# Side-chain changes in a minibinder against a DUF1425 protein

The target is a DUF1425 domain-containing protein from Opitutae.

Target sequence: MKPNLWLILLASAALAGCATPFRAPEDVSHIKLDTADSRLVRVEKVWLEGKQGHLAVRGYVLKRLNNDDTSGTHLDVTLFDADGRVLRSTVEHFEPRRIPPRFRRPHSASYRVMLDPLPVGTVRIEVRAHEGHHF

Starting binder, the first template: SKKMLIQIIKNAIAEVLLDKLDDKYDPPIDSLNDKMNKDDAIINSKKSSKAEKAQAKKDYNYYKREEKKLMKEFAPIFKAIVKWALSQ

Here is the predicted structure of the unmutated complex.
């Protein structure tokens, strides 16, 4: 058994969150995750992923229409406080940006958006697909 | 029953044929989409010149037409395999 890799993971967890209050002030279990689809894509399976203070929102995007070009579609990621005020709003992209057309196999892309640092008071994150300008 | 065994065999054959169809068409479609995604990156980059963006848009449209041709070839073959599998 090679304990150095295990020790690094355990020590990192203890230093980052399990043993100190610096990890604990950001309780992410309360954050509501919402999605909104566009005409061309469906935003699926949104979740939060955190490692050592590097919080991210992740998920998948499914192509709704086989023949339409998704390269102009983007994701609006918006963070809200308890009063519904916008704390942060960014334009993000899924990969691949142009989702291949297929009849039988899943037509999907993925996204990973770093939230670091998470604004104090964040209680809701919305990932909204939106069609942009054509190229 | 004989009918159920025959249908099980037909479904297995159809699945193999559909896998082969996917194997034939997925790689060239994926290759065209890789090229279109690279052209899109050039179009959206601040580092790209006006001439580079113009060329990338032309290439993108060419690859999009080629993809459409492959999809038009795929669809009737897919339909024929399914129709055969469901036939009595």
């Amino acid at each position: 058994m090679k304990p150095n890799l295990w020790l690094i993971l355990l020590a990192s967890a203890a230093l980052a969150g399990c043993a100190t209050p610096f990890r604990a002030p950001e309780d992410v279990s309360h954050i509501k995750l919402d999605t909104a689809d566009s005409r061309l894509v469906r935003v699926e399976k949104v979740w939060l992923e955190g490692k050592q203070g590097h919080l991210a929102v992740r998920g998948y995007v499914l192509k709704r229409l086989n023949n339409d070009d998704t390269s102009g579609t983007h994701l609006d990621v918006t963070l809200f406080d308890a009063d519904g005020r916008v704390l942060r709003s960014t334009v993000e992209h899924f990969e691949p940006r142009r989702i291949p057309p297929r009849f039988r196999r899943p037509h999907s892309a993925s996204y990973r958006v770093m939230l670091d640092p998470l604004p104090v008071g964040t209680v809701r994150i919305e990932v909204r697909a939106h069609e942009g300008h054509h190229f | 029953s004989k009918k159920m065994l025959i249908q099980i065999i037909k479904n297995a054959i159809a699945e193999v044929l559909l896998d082969k169809l996917d194997d034939k068409y997925d790689p060239p479609i994926d290759s065209l989409n890789d090229k279109m995604n690279k052209d899109d990156a050039i179009i959206n980059s601040k580092k790209s010149s006006k001439a580079e963006k113009a060329q990338a848009k032309k290439d993108y449209n060419y690859y999009k037409r080629e993809e459409k041709k492959l999809m038009k070839e795929f669809a009737p073959i897919f339909k024929a395999i399914v129709k055969w599998a469901l036939s009595q």

Nothing here is measured: all structures and effects on binding are a model's predictions.

## 1. Met36Asn and Asn37Gln

In the binder's first helix, Met36 and Asn37 both rest against target Arg98, and Asn37 also hydrogen-bonds to its backbone. The double variant is predicted to engage the target far less strongly than the template does, and is dropped. No reliable bound arrangement emerges. The fit around Arg98 is probably disturbed, but this step cannot separate the two changes.

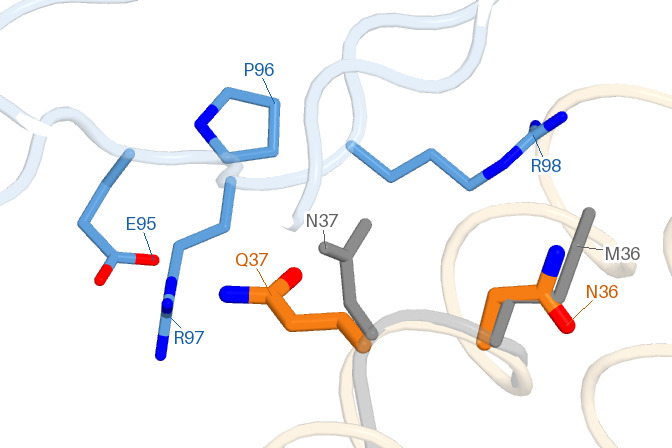
Met36Asn and Asn37Gln laid onto the template's pose, with old side chains gray, new ones orange, and target Glu95 to Arg98 blue. Only one of the repeated predictions is pictured each time, with dashes for its possible hydrogen bonds; a bond that most other predictions lack is treated as absent in the text.

## 2. Glu15Asp

Binder Glu15, in the first helix, forms a salt bridge with target Arg104. Against the template, Glu15Asp likely ties on predicted binding, so Glu15 stays. The shorter aspartate hardly reaches Arg104. The bridge may be dispensable because binder Asp19 and Asp22 also pair with that arginine.

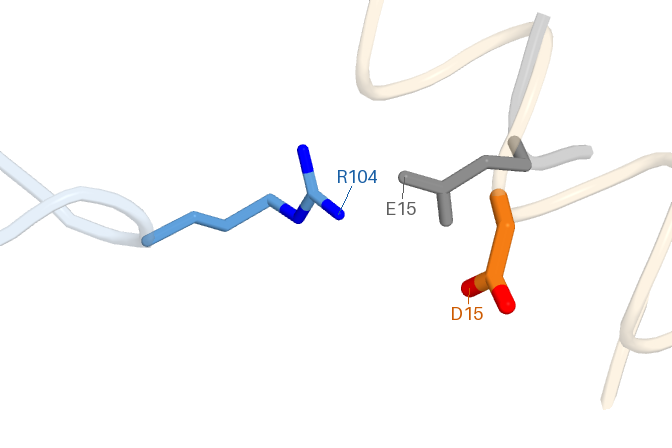
Glu15Asp beside target Arg104.

## 3. Asp22Pro

Asp22, in the binder's first helix, lies against target Arg104 and Arg105 and forms salt bridges with both. If Asp22Pro is applied, binding is expected to stay about flat, and the template is unchanged. Pro22 contacts target Phe103 and Arg104. Binder Leu18 and Phe78 lose Arg104, while Asp19 and Asp23 gain bonds to it and Tyr25 meets Phe103. These gains and losses may cancel.

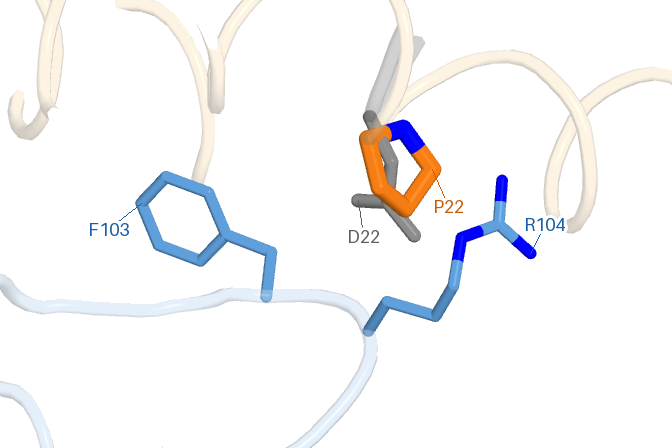
Asp22Pro with target Phe103 and Arg104, the old binder laid onto the new pose.

## 4. Asn33Asp

Binder Asn33, in the first helix, hydrogen-bonds to target Arg98 and sits against target Pro100. According to the model, Asn33Asp likely diminishes binding, and it is not kept. The variant cannot be placed with confidence. Aspartate is similar in size, so the added charge or the loss of the amide's hydrogen-bond donor may be responsible.

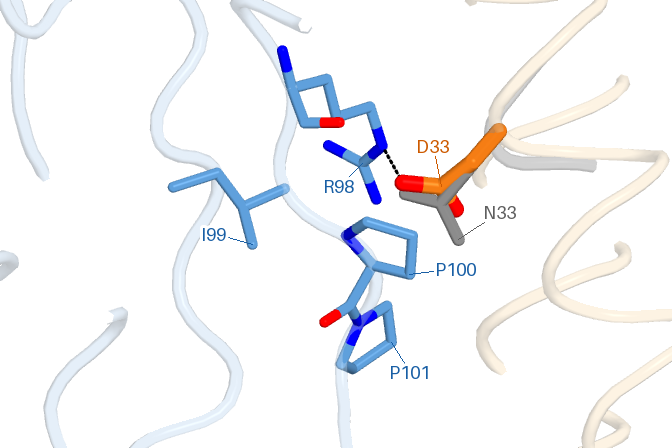
Asn33Asp near target Arg98, Ile99, Pro100 and Pro101.

## 5. Asn44Arg

Asn44, late in the binder's first helix, makes no consistent contact with the target. With Asn44Arg in place, predicted binding rises, and the variant becomes the template. Arg44 lies against target Arg97. Although both are positive, arginines can stack their flat guanidinium groups and long stems, and the added contact plausibly outweighs the repulsion.

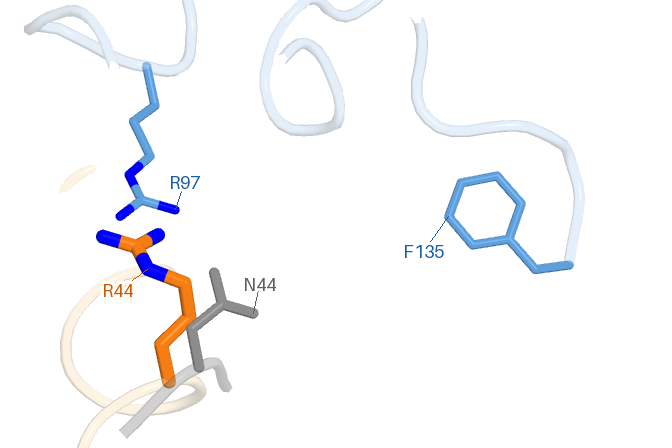
Asn44Arg with target Arg97 and Phe135.

## 6. Asn37Trp

Binder Asn37 touches target Arg98 and hydrogen-bonds to its backbone. Per the model, binding after Asn37Trp moves sharply downward relative to the template, which is retained. No dependable complex is obtained. A bulky indole probably cannot fit where the small amide approaches the target's main chain.

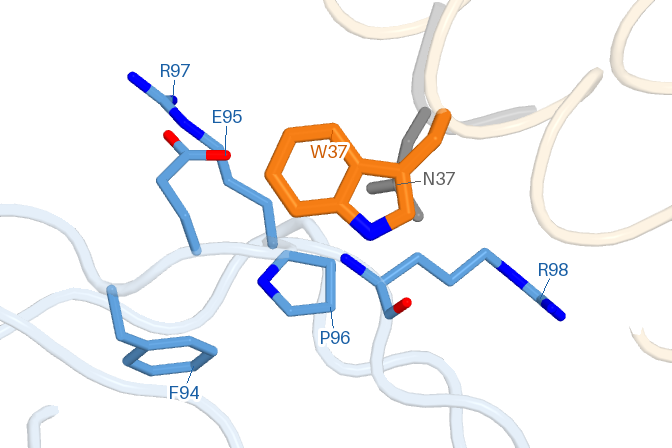
Asn37Trp laid onto the template's pose, beside target Phe94 to Arg98.

## 7. Asp59Glu and Lys64Leu

In the binder's second helix, Asp59 has no lasting target contact, while Lys64 forms a salt bridge with target Asp69. The double variant is predicted to engage the target about as strongly as the template does, and is not adopted. Glu59 still has no steady partner, and Leu64 only grazes target Arg98. The lost bridge appears to contribute little in this template.

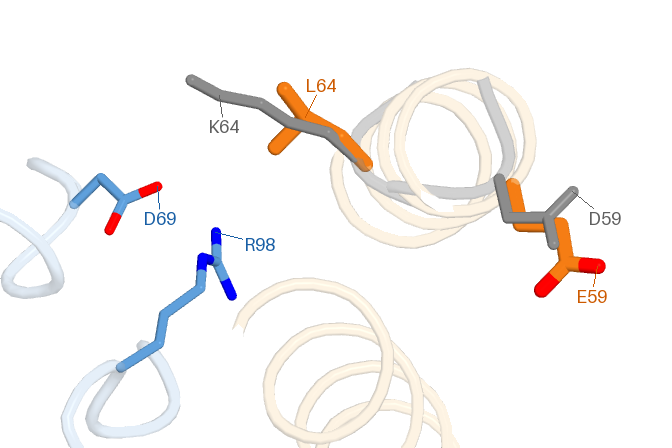
Lys64Leu and Asp59Glu with target Asp69 and Arg98.

## 8. Glu15Phe

This step puts an aromatic ring in place of binder Glu15, a salt-bridge partner of target Arg104. Against the template, Glu15Phe likely ties on modelled binding and is set aside. Phe15 makes only marginal contact with Arg104. As with aspartate, losing the bridge costs little, which suggests that this position is peripheral.

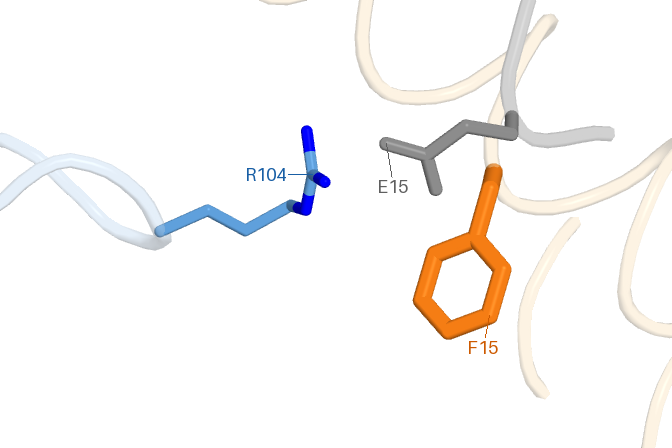
Glu15Phe beside target Arg104.

## 9. Leu18Asp and Phe74Gly

Binder Leu18, in the first helix, touches target Arg104 and shares a backbone hydrogen bond with it. Binder Phe74, in the second, rests on target Phe103. If both changes are applied, binding is predicted to go up, and both enter the template.

Asp18 forms a salt bridge with Arg104. Gly74 scarcely reaches Phe103, but binder Tyr25, Ile29 and Ala75 now close around that ring, while binder Asp19, Asp22 and Asp23 lose contacts with target Arg105. The new charge pair, the room made for Phe103, or both could explain the gain, since neither change is tested alone.

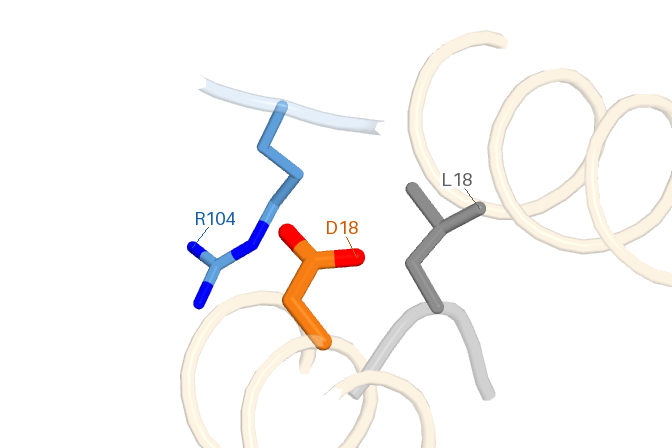
Leu18Asp beside target Arg104.

## 10. Asp40Ile and Phe78Val

Binder Asp40, in the first helix, just brushes target Ser71, and binder Phe78, in the second, contacts target Phe103 and Arg104. According to the model, the two changes together likely diminish binding, so neither is kept.

Ile40 meets target Ser71 and Phe135, and binder Ile43, Arg44 and Tyr60 add contacts in the same area. However, Val78 retains only Phe103, binder Ile29 and Ala75 lose that ring, and binder Asp18 loses its bridge to Arg104. These losses may outweigh the gains, though neither change can be singled out.

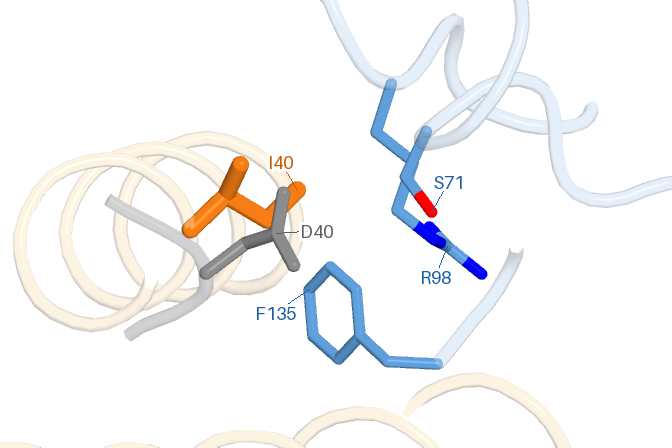
Asp40Ile with target Ser71, Arg98 and Phe135.

## 11. Asp26Leu

Asp26, in the binder's first helix, lies against target Arg102 and forms a salt bridge with it. With Asp26Leu in place, computed binding falls steeply, and the template stands. Leu26 contacts target Phe103 instead. Binder Tyr25 loses that ring, and binder Glu15 and Asp19 lose their bridges to target Arg104. An acid here probably anchors Arg102 and helps align the neighbouring loop residues.

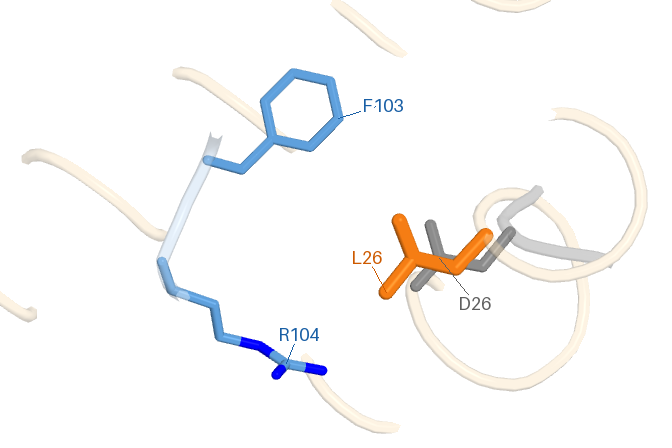
Asp26Leu with target Phe103 and Arg104, the old binder laid onto the new pose.

## 12. Asn37Tyr and Glu67Trp

Binder Asn37 bonds to the backbone of target Arg98. From the second helix, binder Glu67 pairs with that arginine's charge and touches target Pro101. Per the model, binding after both changes moves far downward, and they are discarded. The variant has no well-defined placement. Replacing two polar partners of Arg98 with large rings may crowd the site, but each change's share is unknown.

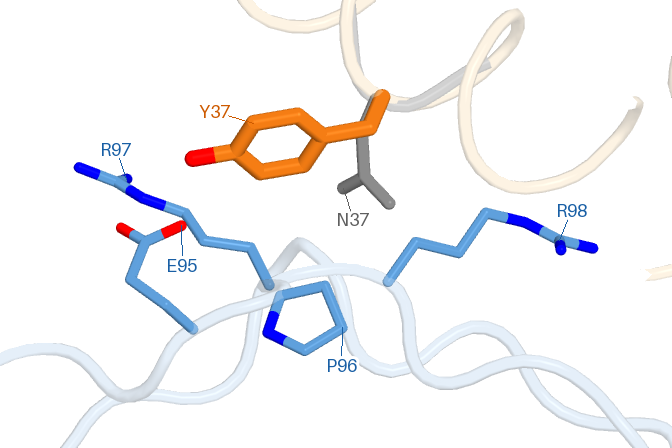
Asn37Tyr laid onto the template's pose, beside target Glu95 to Arg98.

## 13. Met36Tyr

Binder Met36 lays its flexible side chain against target Arg98. The Met36Tyr variant is predicted to engage the target far less strongly than the template does, so Met36 stays. Tyr36 keeps the contact and adds a hydrogen bond, but the binder shifts, and target Phe103 trades binder Ile29 for Leu21. Accommodating the rigid ring seems to cost more than the bond returns.

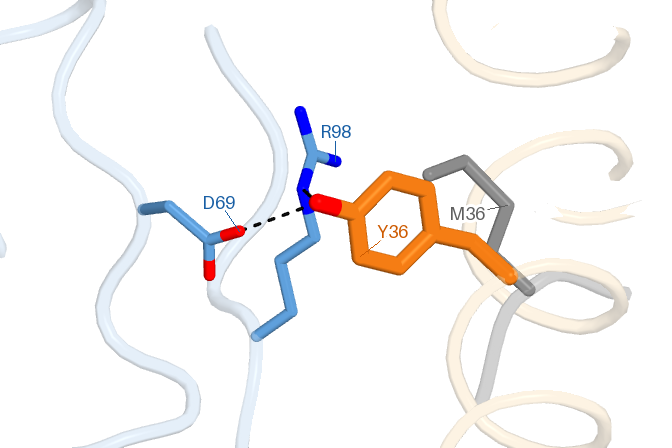
Met36Tyr with target Asp69 and Arg98.

## 14. Ile29Thr

Ile29, in the binder's first helix, makes nonpolar contact with target Pro101 and Phe103. Against the template, Ile29Thr likely loses heavily on predicted binding and is rejected. Thr29 only skims Pro101, while Phe103 also loses binder Ala75 and meets binder Leu21. The smaller, more polar threonine probably leaves this hydrophobic patch poorly covered.

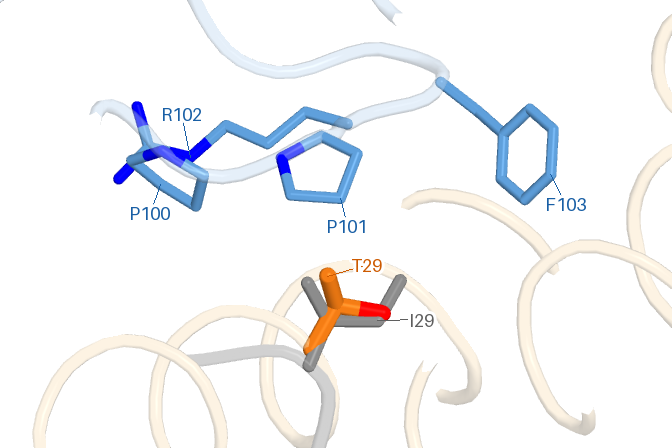
Ile29Thr near target Pro100, Pro101, Arg102 and Phe103.

## 15. Ile29Pro

Proline now replaces binder Ile29, which contacts target Pro101 and Phe103. If Ile29Pro is applied, binding is expected to go down sharply, so the template keeps isoleucine. The model settles on no trustworthy pose. Proline lacks both isoleucine's reach and a backbone amide hydrogen, so it may weaken the packing and distort the helix.

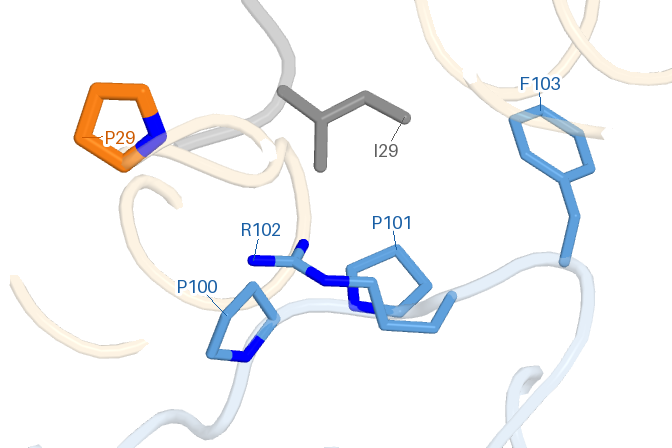
Ile29Pro laid onto the template's pose, beside target Pro100 to Phe103.

## 16. Asn37Gln

This change adds one methylene to binder Asn37, which bonds to the backbone of target Arg98. According to the model, Asn37Gln likely diminishes binding, and it is not carried forward. Gln37 bonds to the backbones of both target Arg97 and Arg98, yet binder Arg44 leaves Arg97 and binder Ile29 leaves target Phe103. The longer amide may push the partners out of register, consistent with the larger loss for tryptophan.

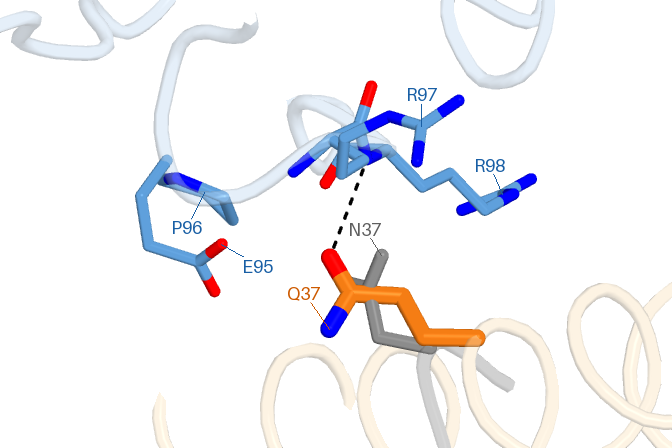
Asn37Gln near target Glu95, Pro96, Arg97 and Arg98.

## 17. Asp26Glu

Binder Asp26, paired with target Arg102, becomes the longer acid. With Asp26Glu in place, predicted binding stays about level, and the template keeps aspartate. Glu26 preserves both the packing and the salt bridge. Taken with the leucine result, this suggests that charge matters more here than exact length.

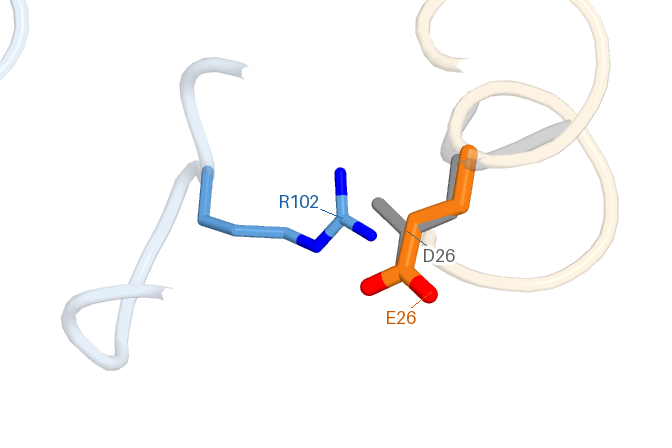
Asp26Glu beside target Arg102.

## 18. Tyr60Lys

Tyr60, in the binder's second helix, hydrogen-bonds to target Asp69 and Arg98. Per the model, binding after Tyr60Lys moves upward, and this variant becomes the template. Lys60 forms a salt bridge with Asp69 and a hydrogen bond with target Ser71, and binder Lys64 regains its bridge to Asp69. These interactions appear to outweigh the repulsion between Lys60 and nearby Arg98.

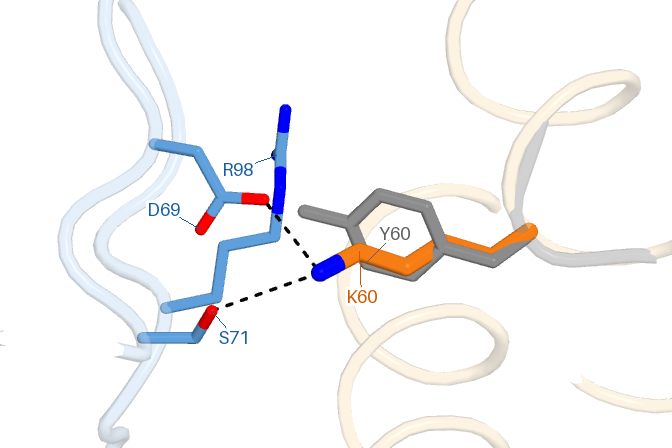
Tyr60Lys with target Asp69, Ser71 and Arg98, the old binder laid onto the new pose.

## 19. Asp40His

In this template, binder Asp40 hydrogen-bonds to target Ser71 and sits near the like charge of target Asp69. The Asp40His variant is predicted to engage the target less strongly than the template does, and is dropped. His40 touches Ser71 and bonds to its backbone, but binder Arg44 loses target Arg97, and target Phe103 trades binder Ile29 for Leu21. Although charge repulsion eases, the bulkier residue may unsettle contacts elsewhere.

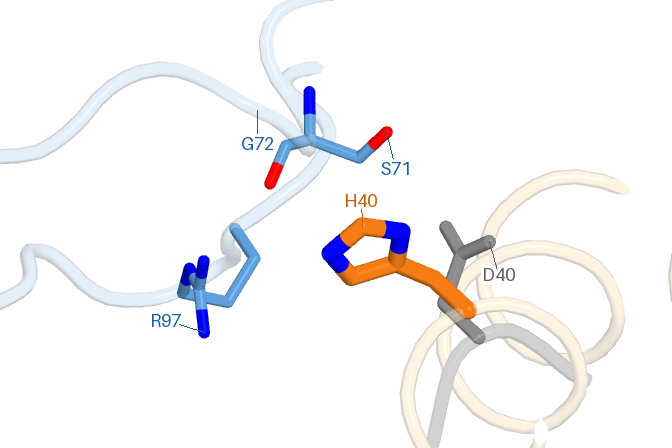
Asp40His with target Ser71, Gly72 and Arg97.

## The resulting design and what the predictions favor

The best design comes from step 18 and carries Leu18Asp, Asn44Arg, Tyr60Lys and Phe74Gly. It is predicted to bind far better than the starting binder, with a confidently modelled interface.

Final sequence: SKKMLIQIIKNAIAEVLDDKLDDKYDPPIDSLNDKMNKDDAIIRSKKSSKAEKAQAKKDKNYYKREEKKLMKEGAPIFKAIVKWALSQ

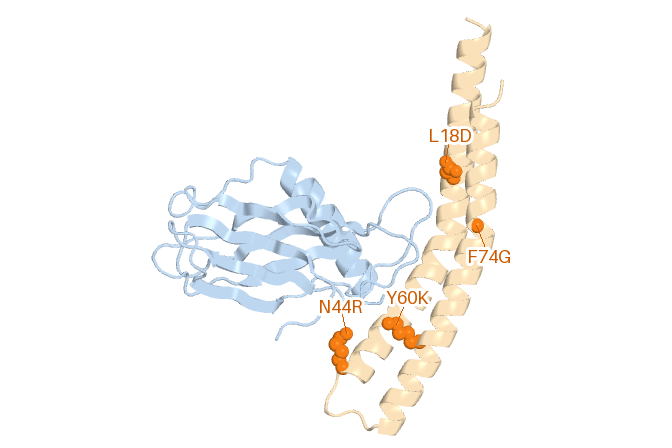
The whole final complex, with the target pale blue, the binder pale orange and side chains that differ from the start as orange spheres.

The predictions favor a binder that matches the target's arginine- and proline-rich loop from Arg97 to Arg104. The most sensitive binder positions lie along the first helix. Position 26 needs an acid, of either length, for target Arg102, and position 29 suits a hydrophobic residue such as isoleucine against target Pro101 and Phe103. Around target Arg98, the model prefers small neutral amides at 33 and 37 and a flexible methionine at 36. Binder Glu67 supplies the opposing charge, though its contribution is not isolated.

Toward the edges, the predictions favor binder Arg44 against target Arg97, Lys60 facing target Asp69, and Asp40 beside target Ser71. An acid at binder position 18, facing target Arg104, is favored jointly with glycine at 74 near target Phe103. Binder positions 15, 22, 59 and 64 tolerate the changes tried.

Changes to avoid in the binder are added bulk at 36, 37 or 40, an acid at 33, loss of the charge at 26, and threonine or proline at 29. A new local hydrogen bond is not enough to raise predicted binding when packing is lost elsewhere along the target's loop.